User: Which surface of the lactose/cellobiose PTS transporter subunit IIA from Lactobacillales does this antibody Fv cover?

Target: MGEKVNEEQEKLNRDDLNEISMQVILHAGNAREQLLNILDKLADPVFDQATIEADFNKAKKELNEAHSKQTAMIQKEAEGEFIPYSVLFVHSQDTLMTIQSELLMTEKMIKIVRSLRNG

Starting design: VH: QVQLVQSGAEVKKPGASVKVSCKASGYTSTNFVMNWMRQAPGQGLEWMGWILSHYGLTTYADKFQGRVTFTLDTSISTAYMELSRLRSDDTAVYYCARVEATEDGVGLHYWGQGTLVTVSS VL: DVVMTQSPLSLPVTLGQPASISCRSSQSLFNSLLGNLLHWYLQKPGQSPQLLIYLASNRASGVPDRFSGSGSGTDFTLKISRVEAEDVGVYYCMQSKRTPYTFGQGTKLEIK

Co-folded model of the target and the binder:
Amino acid sequence: MGEKVNEEQEKLNRDDLNEISMQVILHAGNAREQLLNILDKLADPVFDQATIEADFNKAKKELNEAHSKQTAMIQKEAEGEFIPYSVLFVHSQDTLMTIQSELLMTEKMIKIVRSLRNG
Amino acid sequence: QVQLVQSGAEVKKPGASVKVSCKASGYTSTNFVMNWMRQAPGQGLEWMGWILSHYGLTTYADKFQGRVTFTLDTSISTAYMELSRLRSDDTAVYYCARVEATEDGVGLHYWGQGTLVTVSS
Amino acid sequence: DVVMTQSPLSLPVTLGQPASISCRSSQSLFNSLLGNLLHWYLQKPGQSPQLLIYLASNRASGVPDRFSGSGSGTDFTLKISRVEAEDVGVYYCMQSKRTPYTFGQGTKLEIK
């Protein structure tokens, strides 16, 4: 019981936020690497549709891991918890959103290449 | 699998500087945190700091602040640690170690083989 | 700085028997989003350290399931259910909640 109460009452400090931020950056970056690999495969005259879809789902999973931490931080602040300022955390959020845009664009590129090859 | 290969052993005089390299090869990511540790002969591990590949952001342990510099050359997948104003108690094996993000893990999954730096007059 | 205290510092064990190593921190290692920022490493003779357990209880890839980690807050334990010859070396706990990151003193596991 003390452990649970202690965990819920512990205040985030800058180091805590920086560790969270590093995880956001790492997961978002893993997604980017998958997306770049997909784009390379789409440039190959012959590619396996199922492999492309599997790789895209891996990228989504990685990006969802990063988003879960952003969502948890937003929820904590909405519940009244003080969230300290961290330049690294701000950077982690802009990195996440940039790569979210790359995910959307890669999804569209997959559809475009498929359409052009079927047409 | 990432493989980290460090530069060879060095012998330095007090007051000199040393620059240890750590090259990533094999299956590599450009998105990582590189940590540097050292281990004096017969002693435990001591963390020196980290460098985040994105923007090259650094954190140094206070003990080394002002004498250590971490840098990256991403074009050749190499991280560097430079320690200046060497003293005899800087004699140690220096390790680079890289965080591999596995879910919420911050563990150091990949370690270099170590670089012995000997500081003697 | 967060002080990490390991016990015992020397651990002779008979092959096939269980082993247990304790790690205690001077401050809570709990991060409300990431969990307990406590990790275990093994340094085999003449080798670099290798990750065994991250975030107190997760086995790193390739680590046999005879290794397990537990604990929270300030008290953590690494257990080996049946010690094998390849388990010889020095075990370190490490915290990554506060900079500077700090290691325990090490526990030397030997076969007696």
């Amino acid at each position: 019981m003390g452990e649970k109460v202690n965990e819920e009452q512990e205040k985030l400090n800058r180091d805590d936020l920086n560790e969270i931020s590093m995880q956001v950056i790492l997961h978002a970056g893993n997604a980017r690497e998958q997306l770049l690999n997909i784009l390379d495969k789409l440039a190959d005259p012959v590619f396996d549709q199922a492999t492309i879809e599997a790789d895209f789902n891996k990228a989504k999973k990685e990006l969802n891991e990063a988003h879960s931490k952003q969502t948890a931080m937003i929820q904590k602040e909405a519940e009244g918890e003080f969230i300290p300022y961290s330049v690294l955390f701000v950077h982690s959020q802009d990195t996440l959103m940039t790569i979210q845009s790359e995910l959307l664009m890669t999804e569209k590129m997959i559809k475009i290449v498929r359409s052009l090859r079927n047409g | 699998q990432v493989q980290l290969v460090q530069s060879g052993a060095e012998v330095k005089k007090p007051g000199a500087s040393v620059k240890v390299s750590c090259k990533a090869s094999g299956y590599t990511s450009t998105n990582f945190v590189m940590n540097w540790m050292r281990q004096a002969p017969g002693q435990g591990l001591e963390w020196m700091g980290w460098i985040l590949s994105h923007y090259g952001l650094t954190t140094y342990a206070d003990k080394f602040q002002g004498r250590v510099t971490f840098t990256l050359d991403t074009s050749i997948s190499t991280a560097y640690m430079e320690l200046s104003r060497l003293r005899s108690d800087d004699t140690a094996v220096y390790y680079c170690a890289r965080v591999e993000a596995t879910e919420d893990g911050v563990g150091l999954h990949y370690w270099g083989q170590g670089t012995l730096v000997t500081v003697s007059s | 700085d967060v002080v990490m205290t390991q016990s015992p510092l020397s651990l002779p064990v008979t092959l096939g028997q269980p082993a247990s190593i304790s790690c205690r921190s001077s401050q809570s290692l709990f991060n409300s989003l990431l969990g307990n920022l406590l990790h275990w490493y093994l340094q085999k003779p003449g080798q670099s350290p290798q990750l065994l357990i991250y975030l107190a209880s997760n086995r790193a890839s390739g680590v046999p399931d005879r290794f397990s980690g537990s604990g929270s807050g300030t008290d953590f334990t690494l257990k080996i259910s049946r010690v094998e010859a390849e388990d010889v070396g020095v075990y370190y706990c490490m915290q990554s909640k506060r900079t500077p990151y700090t290691f325990g003193q090490g526990t030397k596991l030997e076969i007696k």

Reply: It covers a mostly helical surface. The heavy chain lies over target M22, I25 and L26 and reaches E33 and H91. The light chain meets acidic D15, D16 and E19, plus a patch around I20, K69 and K76.

H: and L: mark the heavy and light chains, and target residues have no prefix. Numbering is sequential along each chain. All structures and effects on binding here are a model's predictions, plausible perhaps, but unmeasured.

User: What comes of D to S at position H:104 with R to H at position L:98?

Reply: The pair ranks about level with the start, which remains the current lead. L:R98 forms a salt bridge with D16, hydrogen-bonds to N13 and rests against D15, whereas histidine only grazes N13 and D15. Either residue at H:104 hardly reaches Q23. The arginine's contacts seem dispensable here.

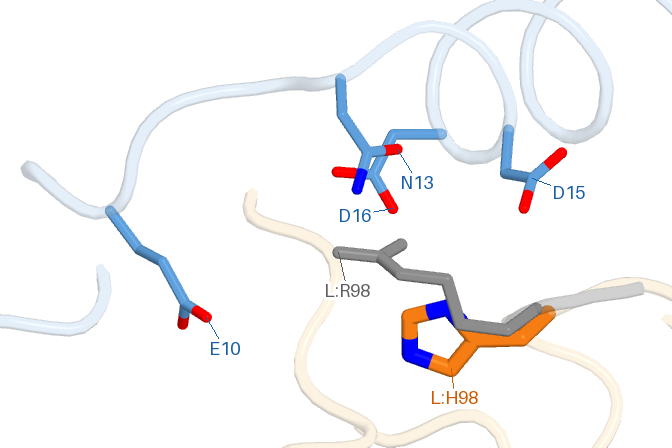
R to H at position L:98, with the old side chain gray, the new one orange and target E10, N13, D15 and D16 blue. These views use one predicted model apiece and draw its polar contacts as dashes; the description keeps to bonds found in a majority of the models.

User: And L to I at position L:34?

Reply: Predicted binding is essentially unchanged, so leucine stays. Isoleucine still lies against E19, I20 and Q23 but loses K69, while H:T30 gains a hydrogen bond to E33. A similar aliphatic side chain apparently serves as well.

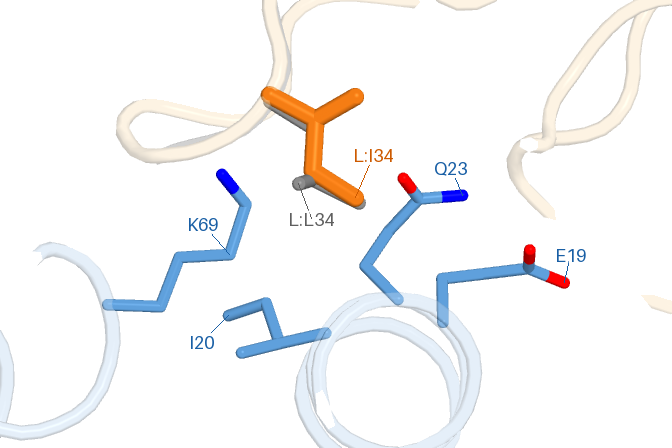
L to I at position L:34, beside target E19, I20, Q23 and K69.

User: How about L to W at position H:57 with L to H at position L:34?

Reply: This round ranks worse and is dropped. Tryptophan adds packing against V87 and L88, but histidine loses Q23 and K69. Nearby L:N31 leaves I20 and trades its bond to the D16 backbone for one to the side chain. A polar ring may fit poorly at L:34, though either substitution could be responsible.

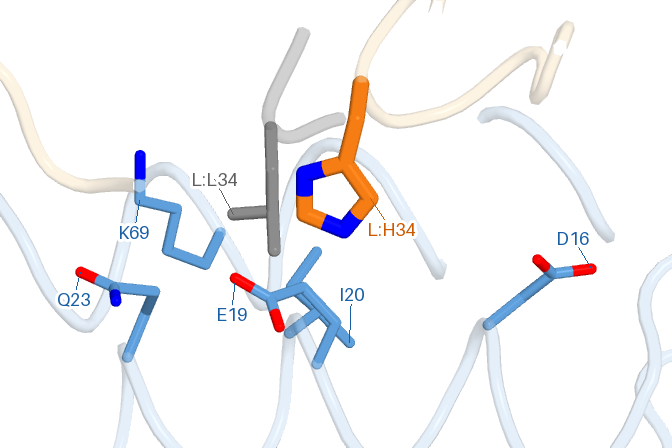
L to H at position L:34, with target D16, E19, I20, Q23 and K69.

User: What does S to G at position L:32 do?

Reply: It makes little difference to the ranking, and the lead stands. Removing the hydroxyl removes a hydrogen bond to K76, while H:T30 gains one to E33. The K76 bond probably contributes little, as is common where water competes for polar groups.

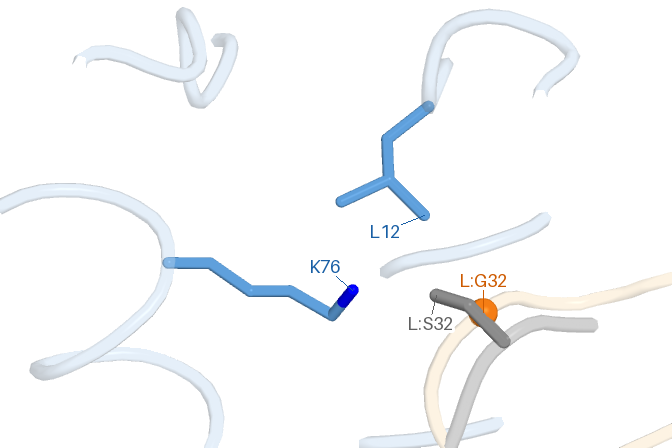
S to G at position L:32, near target L12 and K76.

User: What about S to T at position H:29 with L to E at position L:34?

Reply: Together they are predicted to weaken binding, so neither is kept. Threonine preserves the hydrogen bond to E33. Glutamate forms a salt bridge with K69 and a hydrogen bond to Q23, but packing against E19 disappears, and L:N31 loses its hold on D16 and I20. Placing a carboxylate near acidic E19 may cost more than the new bonds repay, although its effect is not isolated.

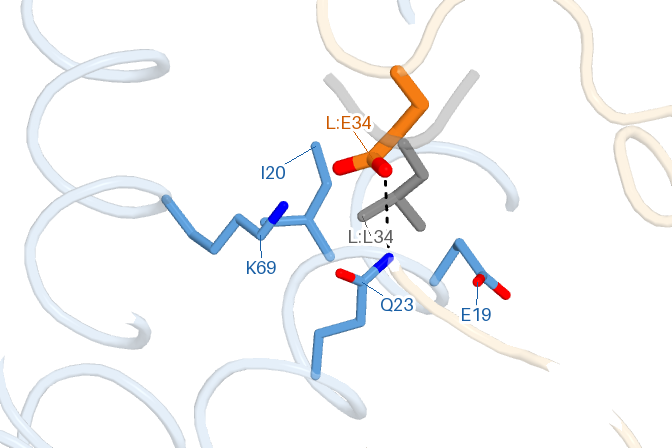
L to E at position L:34, among target E19, I20, Q23 and K69.

User: And F to N at position L:30 with R to H at position L:98?

Reply: The ranking hardly moves, leaving the lead in place. Phenylalanine's contact with E7 gives way to a faint one with E10, and the arginine's bonds vanish again. New contacts from H:T30 to E33 and H:A101 to H27 may compensate, or the lost ones may matter little.

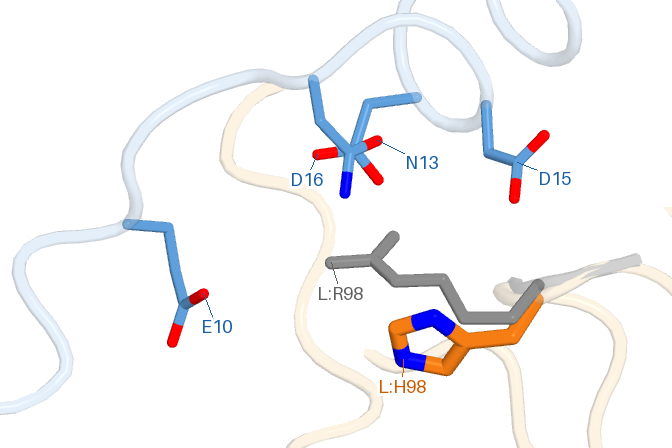
R to H at position L:98, facing target E10, N13, D15 and D16.

User: How do Y to P at position H:55 and V to T at position H:106 fare?

Reply: They rank alongside the current lead and are not adopted. Proline sits against H91 as tyrosine does, and threonine, similar in shape to valine, keeps Q23. H:H54 now bonds to H91 through its backbone instead of its side chain. An aromatic ring at H:55 appears unnecessary.

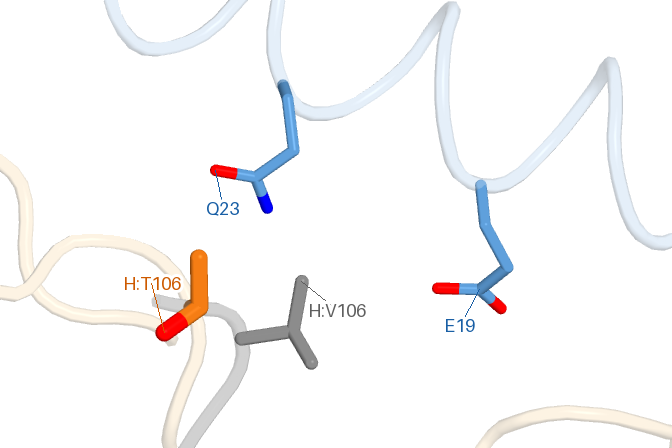
V to T at position H:106, near target E19 and Q23.

User: What happens with S to M at position L:32 and L to V at position L:34?

Reply: Predicted binding holds steady, and so does the lead. Methionine exchanges the K76 hydrogen bond for packing against L12, K76 and E81, while the shorter valine retains only E19. Gains and losses may cancel.

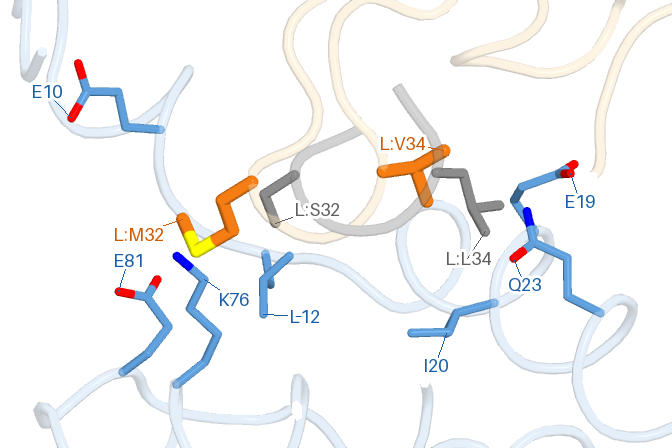
S to M at position L:32 and L to V at position L:34, with target L12, E19, I20, Q23, K76 and E81.

User: And N to H at position L:31 with T to S at position L:99?

Reply: This ranks about the same and is set aside. Histidine keeps asparagine's contact with I20 and its bond to the D16 backbone, and adds packing against D16. Where threonine only brushes D15, serine's backbone bonds to it. However, L:K97 loses its salt bridge to D16, possibly offsetting these gains.

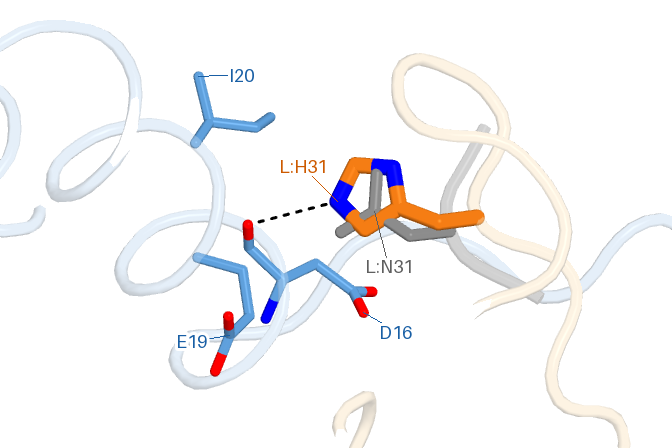
N to H at position L:31, beside target D16, E19 and I20.

User: What of L to Y at position L:33 with T to K at position L:99?

Reply: No real change in binding is predicted, so neither carries forward. Tyrosine covers much of leucine's patch, gaining L12 but losing K69, and L:S32 loses its K76 bond. Lysine only skims D15 and E19, forming no salt bridge despite their opposite charge.

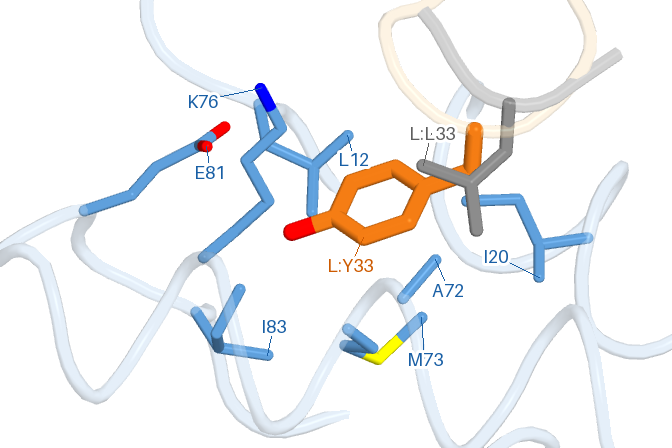
L to Y at position L:33, with target L12, I20, A72, M73 and K76.

User: How about V to P at position H:33 with S to Y at position L:32?

Reply: The pair is predicted to impair binding and is discarded. Tyrosine replaces the K76 bond with packing against L12, M73 and K76. Proline keeps M22 but loses L26, and hydrogen bonds from H:N31 to the L26 backbone and from H:H54 to H91 disappear. Proline's constrained backbone may disturb its loop, but the bulky tyrosine could also contribute.

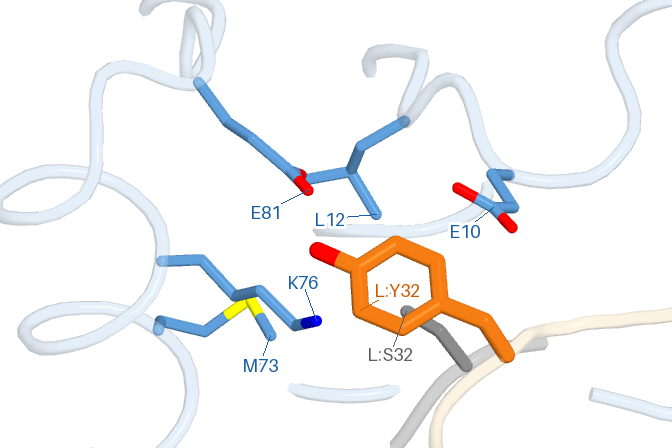
S to Y at position L:32, near target L12, M73 and K76.

User: What does Y to I at position H:55 do?

Reply: It ranks better and becomes the current lead. Both side chains rest against H91, and the backbone of H:G105 loses its hydrogen bond to Q23, so the contacts do not explain the gain. A compact, branched side chain may simply fit better.

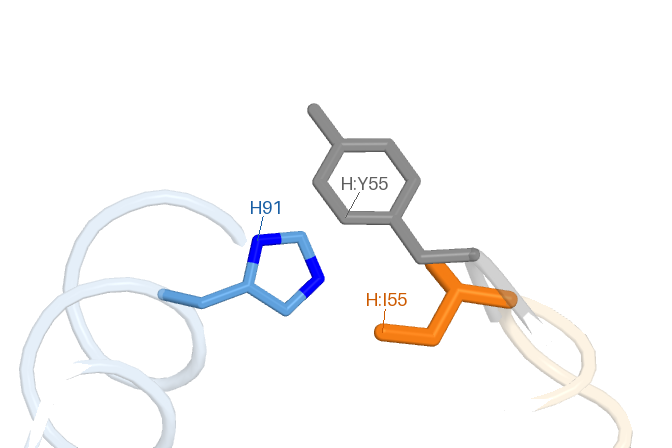
Y to I at position H:55, beside target H91.

User: And S to H at position L:28 with S to Q at position L:32?

Reply: They roughly tie with the new lead and are left out. Histidine turns a glancing contact with E10 into packing and a hydrogen bond. Glutamine keeps the K76 bond, touches L12 and bonds to E81 and the E10 backbone, while H:V33 loses M22. Extra polar contacts may barely repay the cost of shedding water.

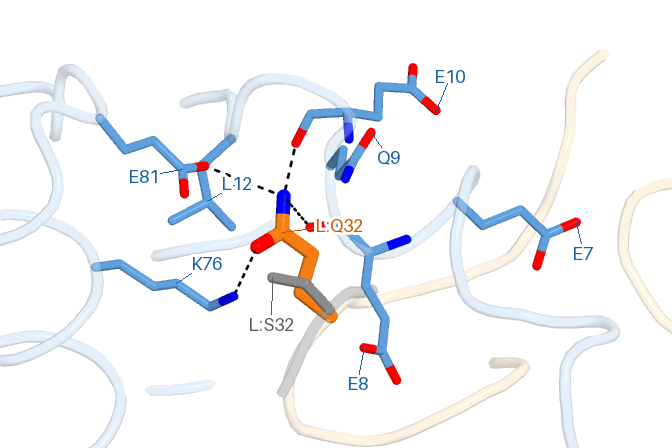
S to Q at position L:32, with target E10, L12, K76 and E81.

User: What follows from H to D at position H:54 with L to V at position L:33?

Reply: This round is predicted to strengthen binding, and both substitutions join the lead. Aspartate keeps histidine's packing and hydrogen bond with H91 but gives up I25 and a bond to T95. Valine retains I20, K69, A72 and K76, losing M73. Elsewhere, L:L37 gains E19 and H:N31 loses L26. These mostly lost contacts leave the improvement unexplained, and neither substitution can take sole credit.

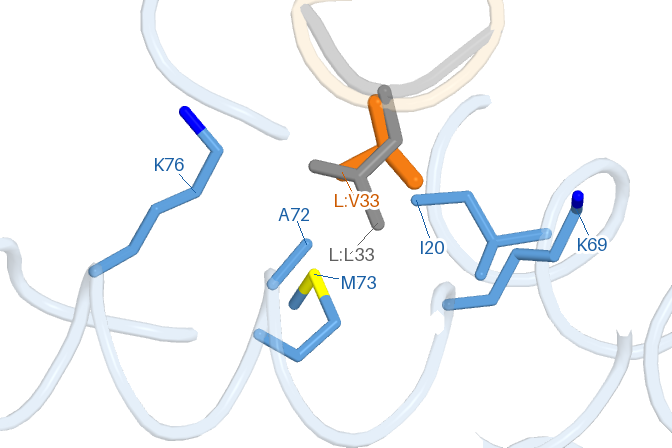
L to V at position L:33, among target I20, K69, A72, M73 and K76.

User: How do N to Y at position H:31 and S to N at position L:96 fare?

Reply: They are predicted to improve binding and are carried forward. H:N31 touches G29 and bonds to the I25 backbone, whereas tyrosine spreads across L26, G29 and E33 and hydrogen-bonds to R32. Lacking a side chain, G29 plausibly leaves room for a ring against the helix. L:N96 contacts and hydrogen-bonds to E19, which serine scarcely reaches. Either or both could supply the gain.

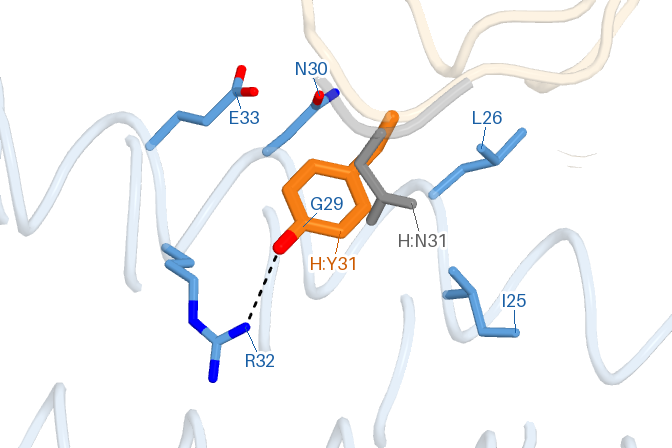
N to Y at position H:31, with target I25, L26, G29, R32 and E33.

User: And Y to E at position H:31 with Y to D at position L:101?

Reply: That ranks worse, so both tyrosines stay. Glutamate keeps L26 and G29 but loses R32 and E33, and H:T30 also loses its bonds to E33. At L:101, the hydrogen bond to E19 goes, and aspartate makes no stable target contact. Repulsion from E33 and E19 is plausible, though the two effects cannot be separated.

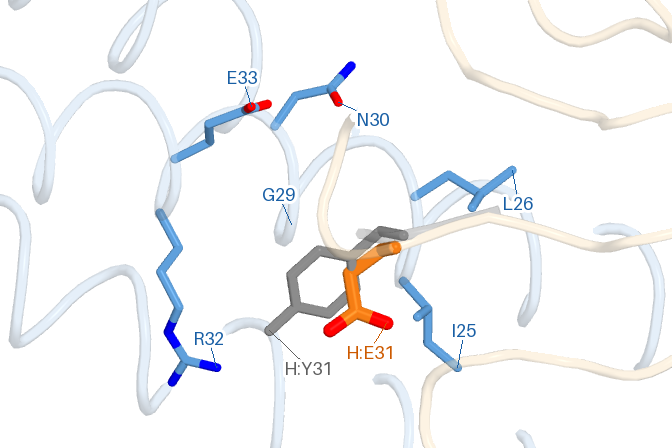
Y to E at position H:31, with target L26, G29, R32 and E33.

User: Which design ranks best overall?

Reply: The one carrying H:Y31, H:D54, H:I55, L:V33 and L:N96. It ranks far better than the start, and its interface is predicted with confidence.

Final design: VH: QVQLVQSGAEVKKPGASVKVSCKASGYTSTYFVMNWMRQAPGQGLEWMGWILSDIGLTTYADKFQGRVTFTLDTSISTAYMELSRLRSDDTAVYYCARVEATEDGVGLHYWGQGTLVTVSS VL: DVVMTQSPLSLPVTLGQPASISCRSSQSLFNSVLGNLLHWYLQKPGQSPQLLIYLASNRASGVPDRFSGSGSGTDFTLKISRVEAEDVGVYYCMQNKRTPYTFGQGTKLEIK

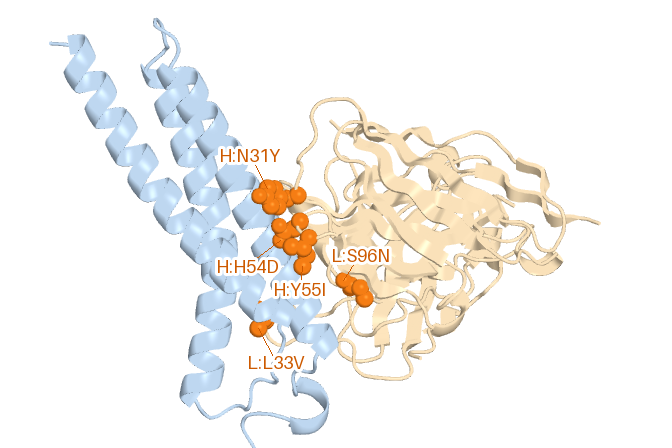
The whole final complex, with the target pale blue, the binder pale orange and side chains that differ from the start as orange spheres.

User: What does this target want from a binder?

Reply: On the heavy chain, the predictions favor a branched hydrophobic residue at H:55 against H91, the only gain traced to a single substitution. They also favor designs with a small hydrogen-bonding partner for H91 at H:54 and a tyrosine at H:31 that covers G29 and reaches R32. Around these, hydroxyls at H:29 and H:30 bond to E33, and hydrophobic H:V33 and H:W50 cover M22.

On the light chain, they favor aliphatic residues at L:33 and L:34 over the patch around I20 and K69, with neutral hydrogen-bond donors for E19 at L:96 and L:101. Extra contacts from L:28, L:32 or L:99 bring no evident benefit.

They disfavor designs with histidine or glutamate at L:34, proline at H:33, or acidic residues at H:31 and L:101, near the target's own glutamates. Each of those cautions rests on paired substitutions.